This note concerns a DUF6455 domain-containing protein from Rhodobacterales, a family named for a domain of unknown function; the sequence used may be only one domain of the full protein.

Target sequence: MFGFKKMDEHADLVGRMADALGVDLIEEMQAGRLAPQELRATVVRCVGCGGAEDCAHFLSAHPDGADHTPAYCRNKDLLETLRGA

The binder is a nanobody, numbered here sequentially along the chain shown rather than by an antibody scheme.

Starting nanobody: QVQLQESGGGLVQAGGSLRLSCAASGSIDDIFISGWYRQAPGKEREFVAGIFLSGIADYADSVKGRFTISRDNAKNTVYLQMNSLKPEDTAVYYCAVGYFLNLRQYRRSGGKAAYWGQGTQVTVSS

The predicted pose of the binder on its target:
């Protein structure tokens, strides 16, 4: 069980990574391509990766967006699938 | 499904204080950000404050230093303490939650929140 601070930090990173890929998670949920209950699982996967500092540096290095997540991103398959939708 | 119940609005003189409450119930496990928007007559709804589960908060510039958002996670309740109220603060205040992951999204796009309270009127007389 992860603390609220860690959950909030990784929720922020997931949101920022989705933005970098041009994926609107709110719109994807409204369209039915992402179930609301999966949102928490997405954040938990990010917490589990342990790469928060590297992820933050990646995001800082890509202010204009990116075509792919870093290879270590545990949400890579989900986010890149939603991007292609 | 999420239900929001707001309370605490009313009529108060300028310089006074009010405390708003928003109690959340239902399927709240996927809600990370809660907060408040307000709408004055003839204006669009505007962001007031937002808060993470951890208590980290963001505020509109017009209310910084006067308003404090807080939460009680045991009661699933978010509070807005409003001090030094001005006539310009007169509005209907809405509790709003959605599937936002961070305060930047909430501040910019909170008008697309999935769940809104009924609104509570705050009237500040001069």

Every structure and every change in binding described below is the output of a computational model; none of it has been observed in an experiment.

The site on the target is almost entirely helical. It offers greasy side chains (Phe4, Met7, Ala11, Val14, Ile26, Leu39, Val43) interspersed with acids (Asp8, Asp12, Asp19, Glu27) and a few bases, notably Lys5 and Arg40. In the starting model, binder Phe32 of CDR1 lies against target Met7, Arg40 and Val43. In CDR2, Ser54 meets Phe4, Lys5 and Asp8. In CDR3, Tyr99, Phe100 and Leu101 cover the greasy patches, while Asn102 hydrogen-bonds to Asp12. Each round below is compared with the parent sequence, meaning the best design so far.

**Round 1: S54K and L101W**

Binding to the target under S54K plus L101W is predicted to be impaired, and the parent sequence stands. In the parent, Ser54 (CDR2) touches Phe4 and Lys5 and hydrogen-bonds to Asp8, partly through its backbone; Leu101 (CDR3) nestles among Ala11, Val14, Gly15 and Leu39. The model gives no reliable placement for either replacement. Both are much larger than what they replace, which may be the difficulty, but the pair cannot be separated here.

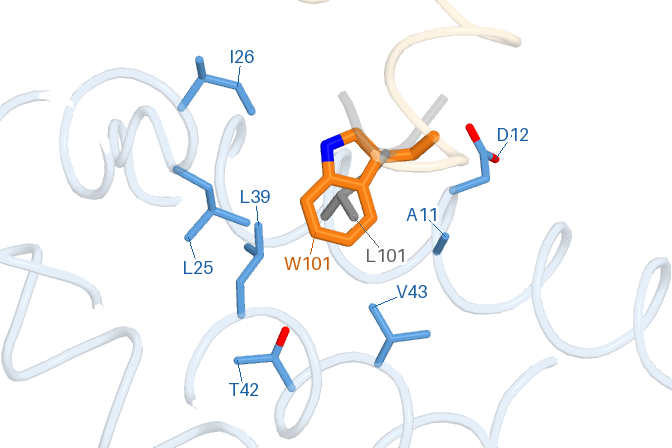
L101W in close-up, with the old side chain gray, the new one orange and target residues blue, including Ala11, Ile26, Leu39 and Val43. These views use one predicted model apiece and draw its polar contacts as dashes; the text counts only contacts that most of the models share.

**Round 2: D30E and S54N**

Honestly, the D30E/S54N double mutant looks like a step backward in the predictions, so neither change is kept. Asp30 (CDR1) rests on target Pro36 in the parent, and Ser54 holds its place by Phe4, Lys5 and Asp8. Neither new side chain is placed with confidence. Each is only modestly longer than the old one, and the contacts do not say which matters more.

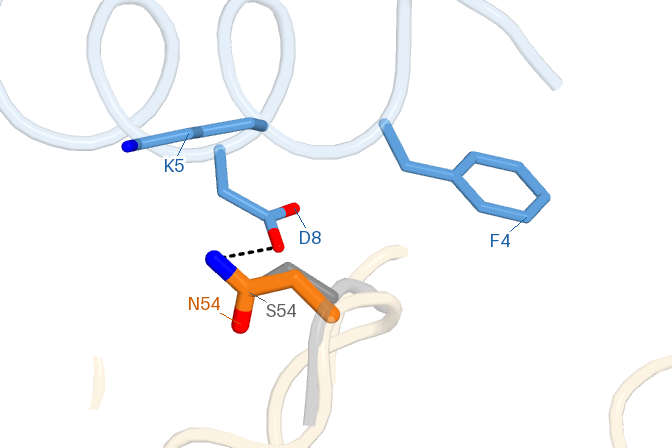
S54N in close-up, with target residues Phe4, Lys5 and Asp8.

**Round 3: D30S and F32D**

The D30S/F32D variant is thought, on the model's evidence, to leave this binder less able to bind the target; the parent sequence is retained. Besides Asp30 on Pro36, this round alters Phe32, the CDR1 aromatic set against Met7, Arg40 and Val43. Their replacements have no dependable pose. A likely factor is that aspartate brings a charge, and no aromatic surface, to a spot lined partly by greasy side chains, though D30S may contribute too.

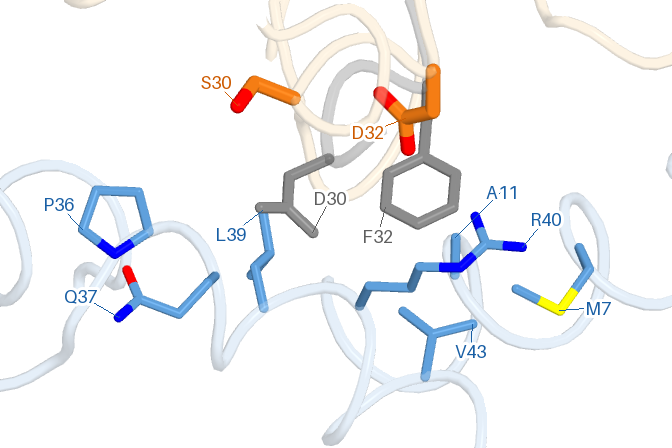
F32D and D30S, the variant laid onto the earlier design's pose, with target residues including Met7, Pro36, Arg40 and Val43.

**Round 4: L101W and R104D**

L101W with R104D is likely, relative to the parent sequence, detrimental to predicted binding, and is not carried forward. Leu101 again gives up its known setting among Ala11, Val14, Gly15 and Leu39. Arg104, also in CDR3, makes only a glancing contact with target Arg16. Where the new tryptophan and aspartate sit is uncertain. Since an acid near Arg16 should be tolerable on charge alone, the contacts do not explain this result well.

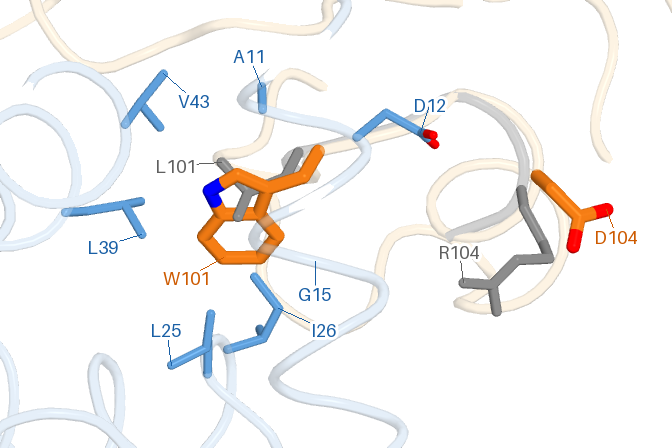
L101W and R104D in close-up, with target residues including Ala11, Asp12, Ile26 and Leu39.

**Round 5: S54N**

S54N alone yields a binder that, compared to the parent sequence, is expected to grip the target less firmly. The parent keeps Ser54, with its contacts to Phe4 and Lys5 and its hydrogen bonds to Asp8. Asparagine is polar as well, yet the model cannot place it convincingly. Its extra bulk is a plausible reason. With the change isolated, position 54 is seen to be sensitive in its own right, while D30E from Round 2 remains unjudged.

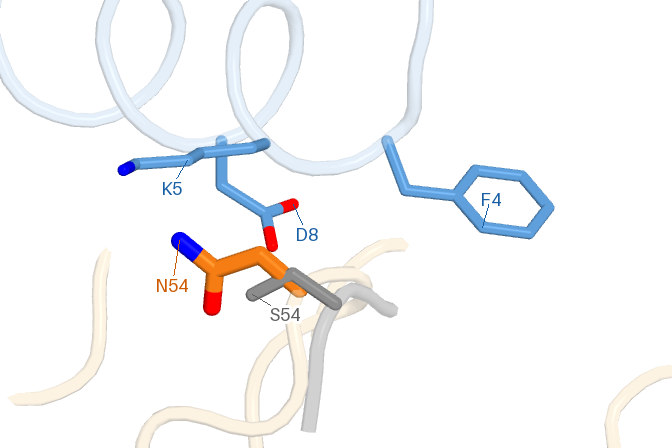
S54N, the variant laid onto the earlier design's pose, with target residues Phe4, Lys5 and Asp8.

**Round 6: L101G**

Should L101G be made, recognition of the target is predicted to deteriorate, so Leu101 stays. This is the first test of position 101 by itself. The leucine side chain fills space between Ala11, Val14, Gly15 and Leu39; glycine has no side chain to do so, and the variant's arrangement is not resolved with confidence. The lost greasy surface probably accounts for the drop.

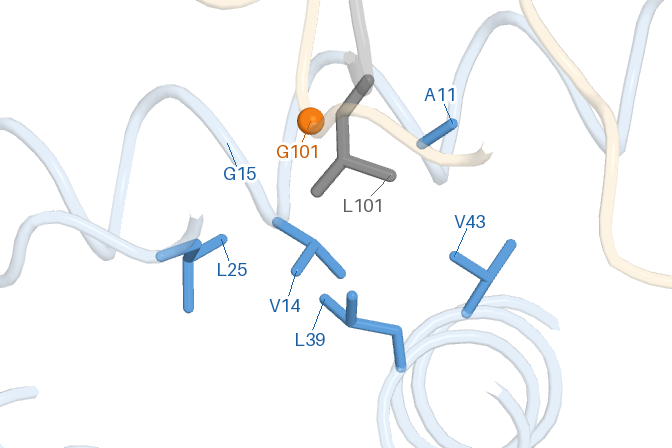
L101G in close-up, with target residues including Ala11, Val14, Gly15 and Leu39.

**Round 7: F100I and Q105Y**

Binding to the target under F100I plus Q105Y is impaired, according to the model, and the parent sequence is unchanged. Phe100 (CDR3) covers target Ile26, while Gln105, further along the same loop, only grazes Gly15 and Asp19. Neither replacement settles into a trusted position. Isoleucine is greasy but lacks the flat aromatic ring, which may matter against Ile26; the tyrosine's share is unknown.

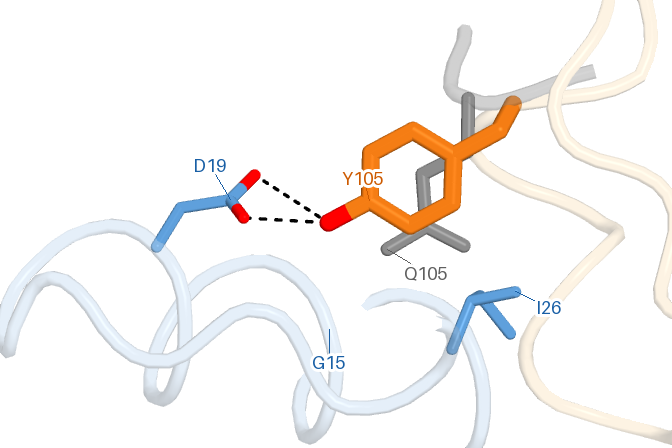
Q105Y in close-up, with target residues Gly15, Asp19 and Ile26.

**Round 8: L101D**

Honestly, the L101D mutant looks like a large step backward in predicted binding, and it is set aside. Leu101 sits against Ala11, Val14, Gly15 and Leu39, a mostly greasy surface. No trustworthy pose shows where aspartate goes instead. The size of the loss is what one might expect from placing a negative charge where the target offers little to pair with it.

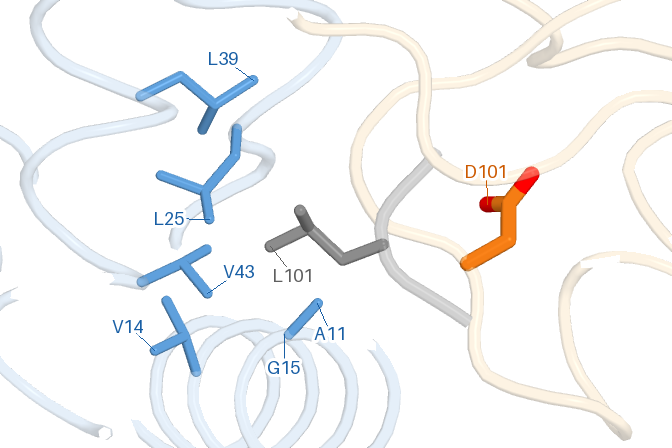
L101D in close-up, with target residues including Ala11, Val14, Gly15 and Leu39.

**Round 9: S54M**

The S54M variant is thought to leave this binder less able to bind the target, again as a prediction, and Ser54 is kept. Serine's neighbors are Phe4, Lys5 and Asp8, the last through hydrogen bonds. Methionine could in principle suit Phe4, but its pose is not reliable. As with asparagine, a side chain larger than serine may simply be hard to fit here.

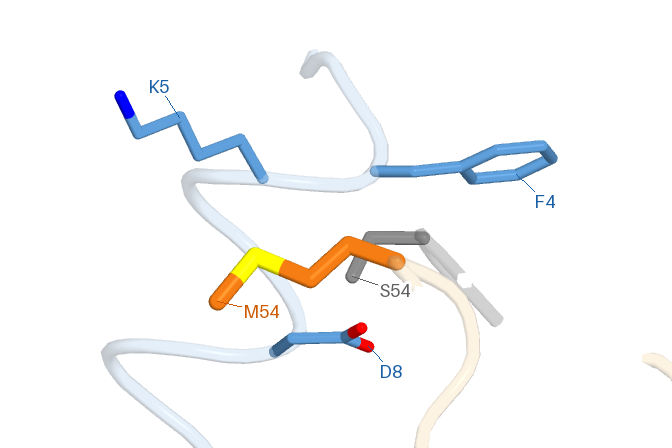
S54M in close-up, with target residues Phe4, Lys5 and Asp8.

**Round 10: F52E and Y99W**

F52E with Y99W is likely, relative to the parent sequence, beneficial for predicted binding, and both changes are carried forward. Position 52 (CDR2) lies on target Asp8 before and after, though glutamate now puts a like charge beside that acid. In CDR3, Trp99 keeps all of Tyr99's neighbors: Met29, Pro36 and Leu39. Tryptophan's larger aromatic surface could help there, but the pair is untested separately, and nothing in the contacts explains a benefit from Glu52.

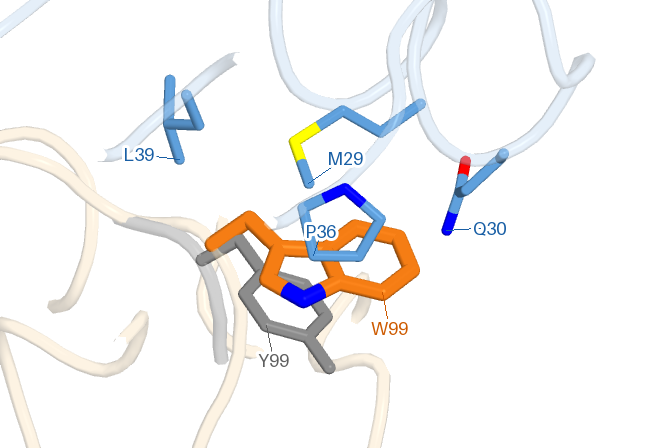
Y99W in close-up, with target residues Met29, Gln30, Pro36 and Leu39.

**Round 11: K112H**

K112H yields a binder that, compared to the new parent sequence, is predicted to grip the target less firmly; Lys112 remains. This lysine, late in CDR3, lies along Ile26 and makes a backbone hydrogen bond to Gln30. Histidine retains only a slight touch on Gln30. Elsewhere, binder Asp30 gains contact with target Arg40, evidently not enough to compensate. The shorter side chain probably covers Ile26 less well.

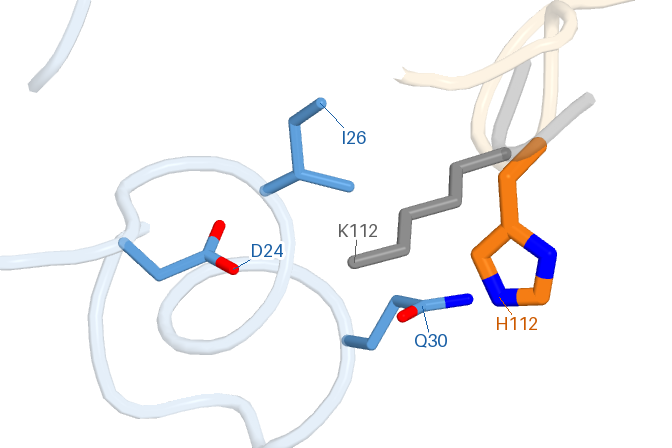
K112H in close-up, with target residues Asp24, Ile26 and Gln30.

**Round 12: K112T**

Should K112T be made, recognition of the target is expected to deteriorate, and the parent sequence holds. Threonine keeps just a faint contact with Ile26, and the backbone hydrogen bond to Gln30 disappears. Like histidine, threonine is shorter than lysine, and the same loss of reach may be at work.

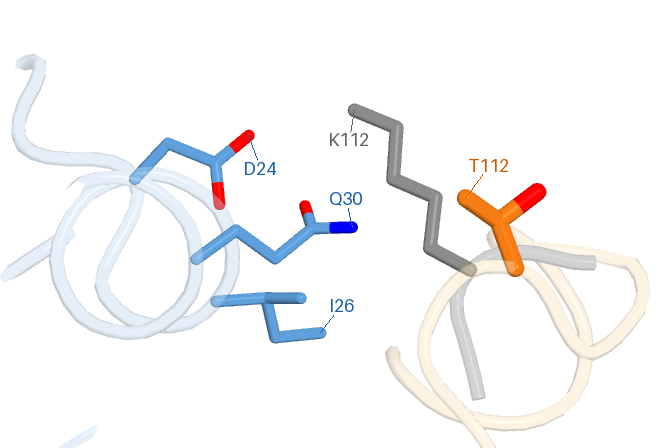
K112T in close-up, with target residues Asp24, Ile26 and Gln30.

**Round 13: D30N and S54A**

Binding to the target under D30N plus S54A is predicted to be improved, and both changes join the parent sequence. Asn30 moves from Pro36 to Gln37, and its side chain hydrogen-bonds to the backbone of Arg40. Ala54 still touches Phe4 and Lys5 and keeps its backbone hydrogen bond to Asp8, losing only the additional one. Phe32 also gains contact with Leu39. Alanine's small size may be why the CDR2 contacts survive, but the gain belongs to the pair.

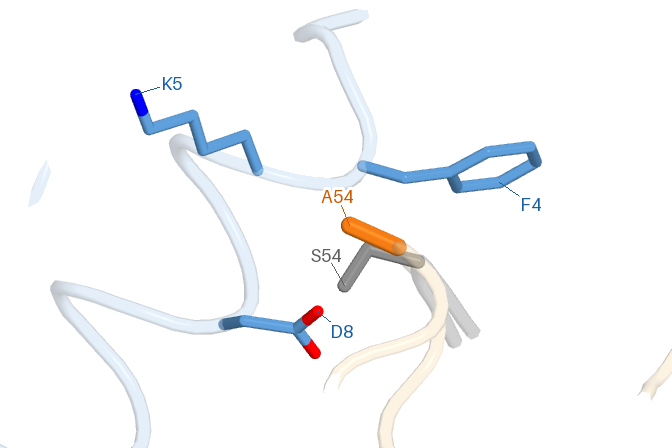
S54A in close-up, with target residues Phe4, Lys5 and Asp8.

**Round 14: G111L**

Honestly, the G111L mutant looks like an improvement in the model, and it is carried forward. Position 111, in CDR3, has no steady contact with the target as either glycine or leucine. The visible difference is next door: Lys112 now lies on Ile26 and forms a salt bridge with Glu27. Leucine may favor a loop shape that presents the lysine, though this is an indirect inference.

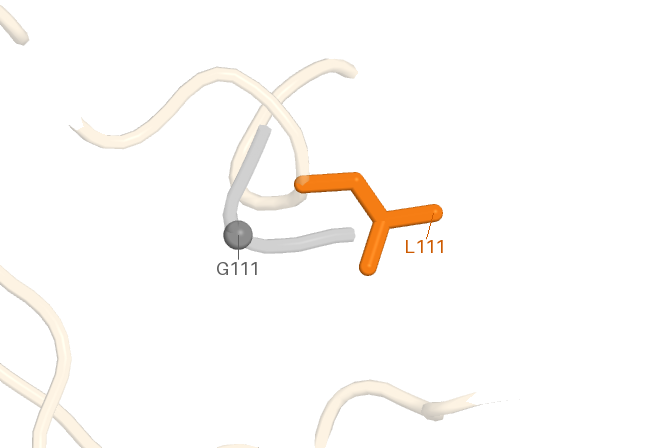
G111L in close-up, where no target residue is close enough to be drawn.

**Round 15: N30R and R108L**

The N30R/R108L variant is thought to leave this binder far less able to bind the target, as modelled, and neither change is kept. Arg30 gives up Asn30's contacts with Gln37 and Leu39 and its hydrogen bond to Arg40, and instead brings a like charge near Arg40. Leu108 cannot form the salt bridge that Arg108 (CDR3) makes with Asp19. Phe32 also loses Met7, Ala11 and Leu39, while Gln105 gains Ile26. Unfavorable charge at both positions is a reasonable explanation, with the shares unresolved.

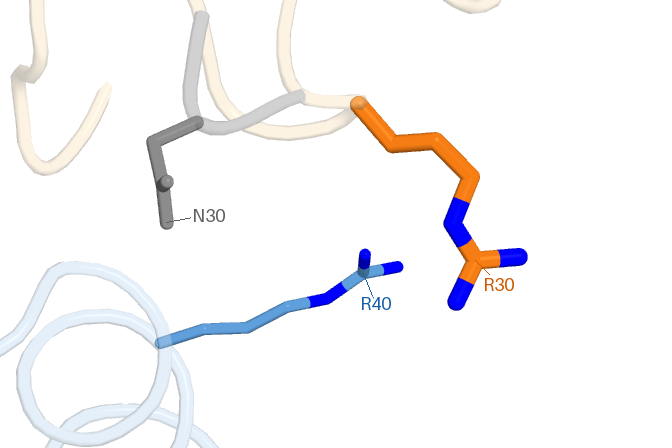
N30R in close-up, the old binder laid onto the new pose, with target residue Arg40.

**Round 16: F100Y and L101W**

F100Y with L101W is likely, relative to the parent sequence, strongly detrimental to predicted binding, and the parent is left as it was. Phe100 covers Ile26 and Leu101 fills the Ala11, Val14, Gly15 and Leu39 patch; neither replacement has a dependable pose. Tyrosine adds a polar group and tryptophan adds bulk in a greasy region, either of which might hurt.

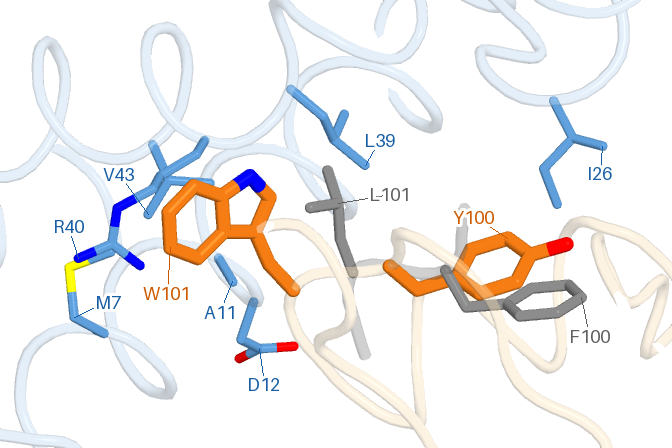
L101W and F100Y, the variant laid onto the earlier design's pose, with target residues including Ala11, Ile26, Leu39 and Val43.

**The final design**

The best design overall is the parent sequence left standing after Round 16. It carries D30N, F52E, S54A, Y99W and G111L, and its predicted binding is far better than that of the starting nanobody. The model is moderately confident in its interface.

Final nanobody: QVQLQESGGGLVQAGGSLRLSCAASGSIDNIFISGWYRQAPGKEREFVAGIELAGIADYADSVKGRFTISRDNAKNTVYLQMNSLKPEDTAVYYCAVGWFLNLRQYRRSGLKAAYWGQGTQVTVSS

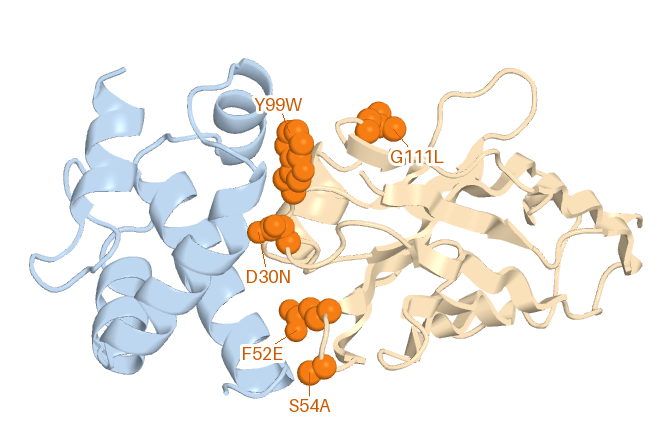
The whole final complex, target pale blue and binder pale orange, with the side chains that differ from the start as orange spheres.

**What this target favors in a binder**

The predictions favor a greasy core in CDR3. Leu101 is the clearest case: glycine is worse and aspartate far worse when tested alone, and tryptophan fails in every pairing tried, though never by itself. An aromatic at 100, facing Ile26, and another at 99, facing Met29 and Pro36, fit the same picture; tryptophan at 99 is favored only as part of a pair. Phe32 appears to serve likewise against Met7, Leu39 and Val43, with aspartate there a poor prospect.

Position 54 wants to be small. Asparagine and methionine each lower predicted binding alone, lysine does so in a pair, and alanine is accepted alongside D30N. At position 30, asparagine can reach the backbone of Arg40, whereas arginine, in a pair, coincides with a large loss.

Around the rim, basic side chains suit the target's acids: Lys112 near Glu27 and Ile26, where histidine and threonine are both worse, and probably Arg108 near Asp19. Asn102 stays on Asp12 throughout and is never tested. Glu52 beside Asp8 is tolerated within a favorable pair, but is no model to copy. What the predictions advise against is charge in the greasy center, bulk at 54, and shortening Lys112.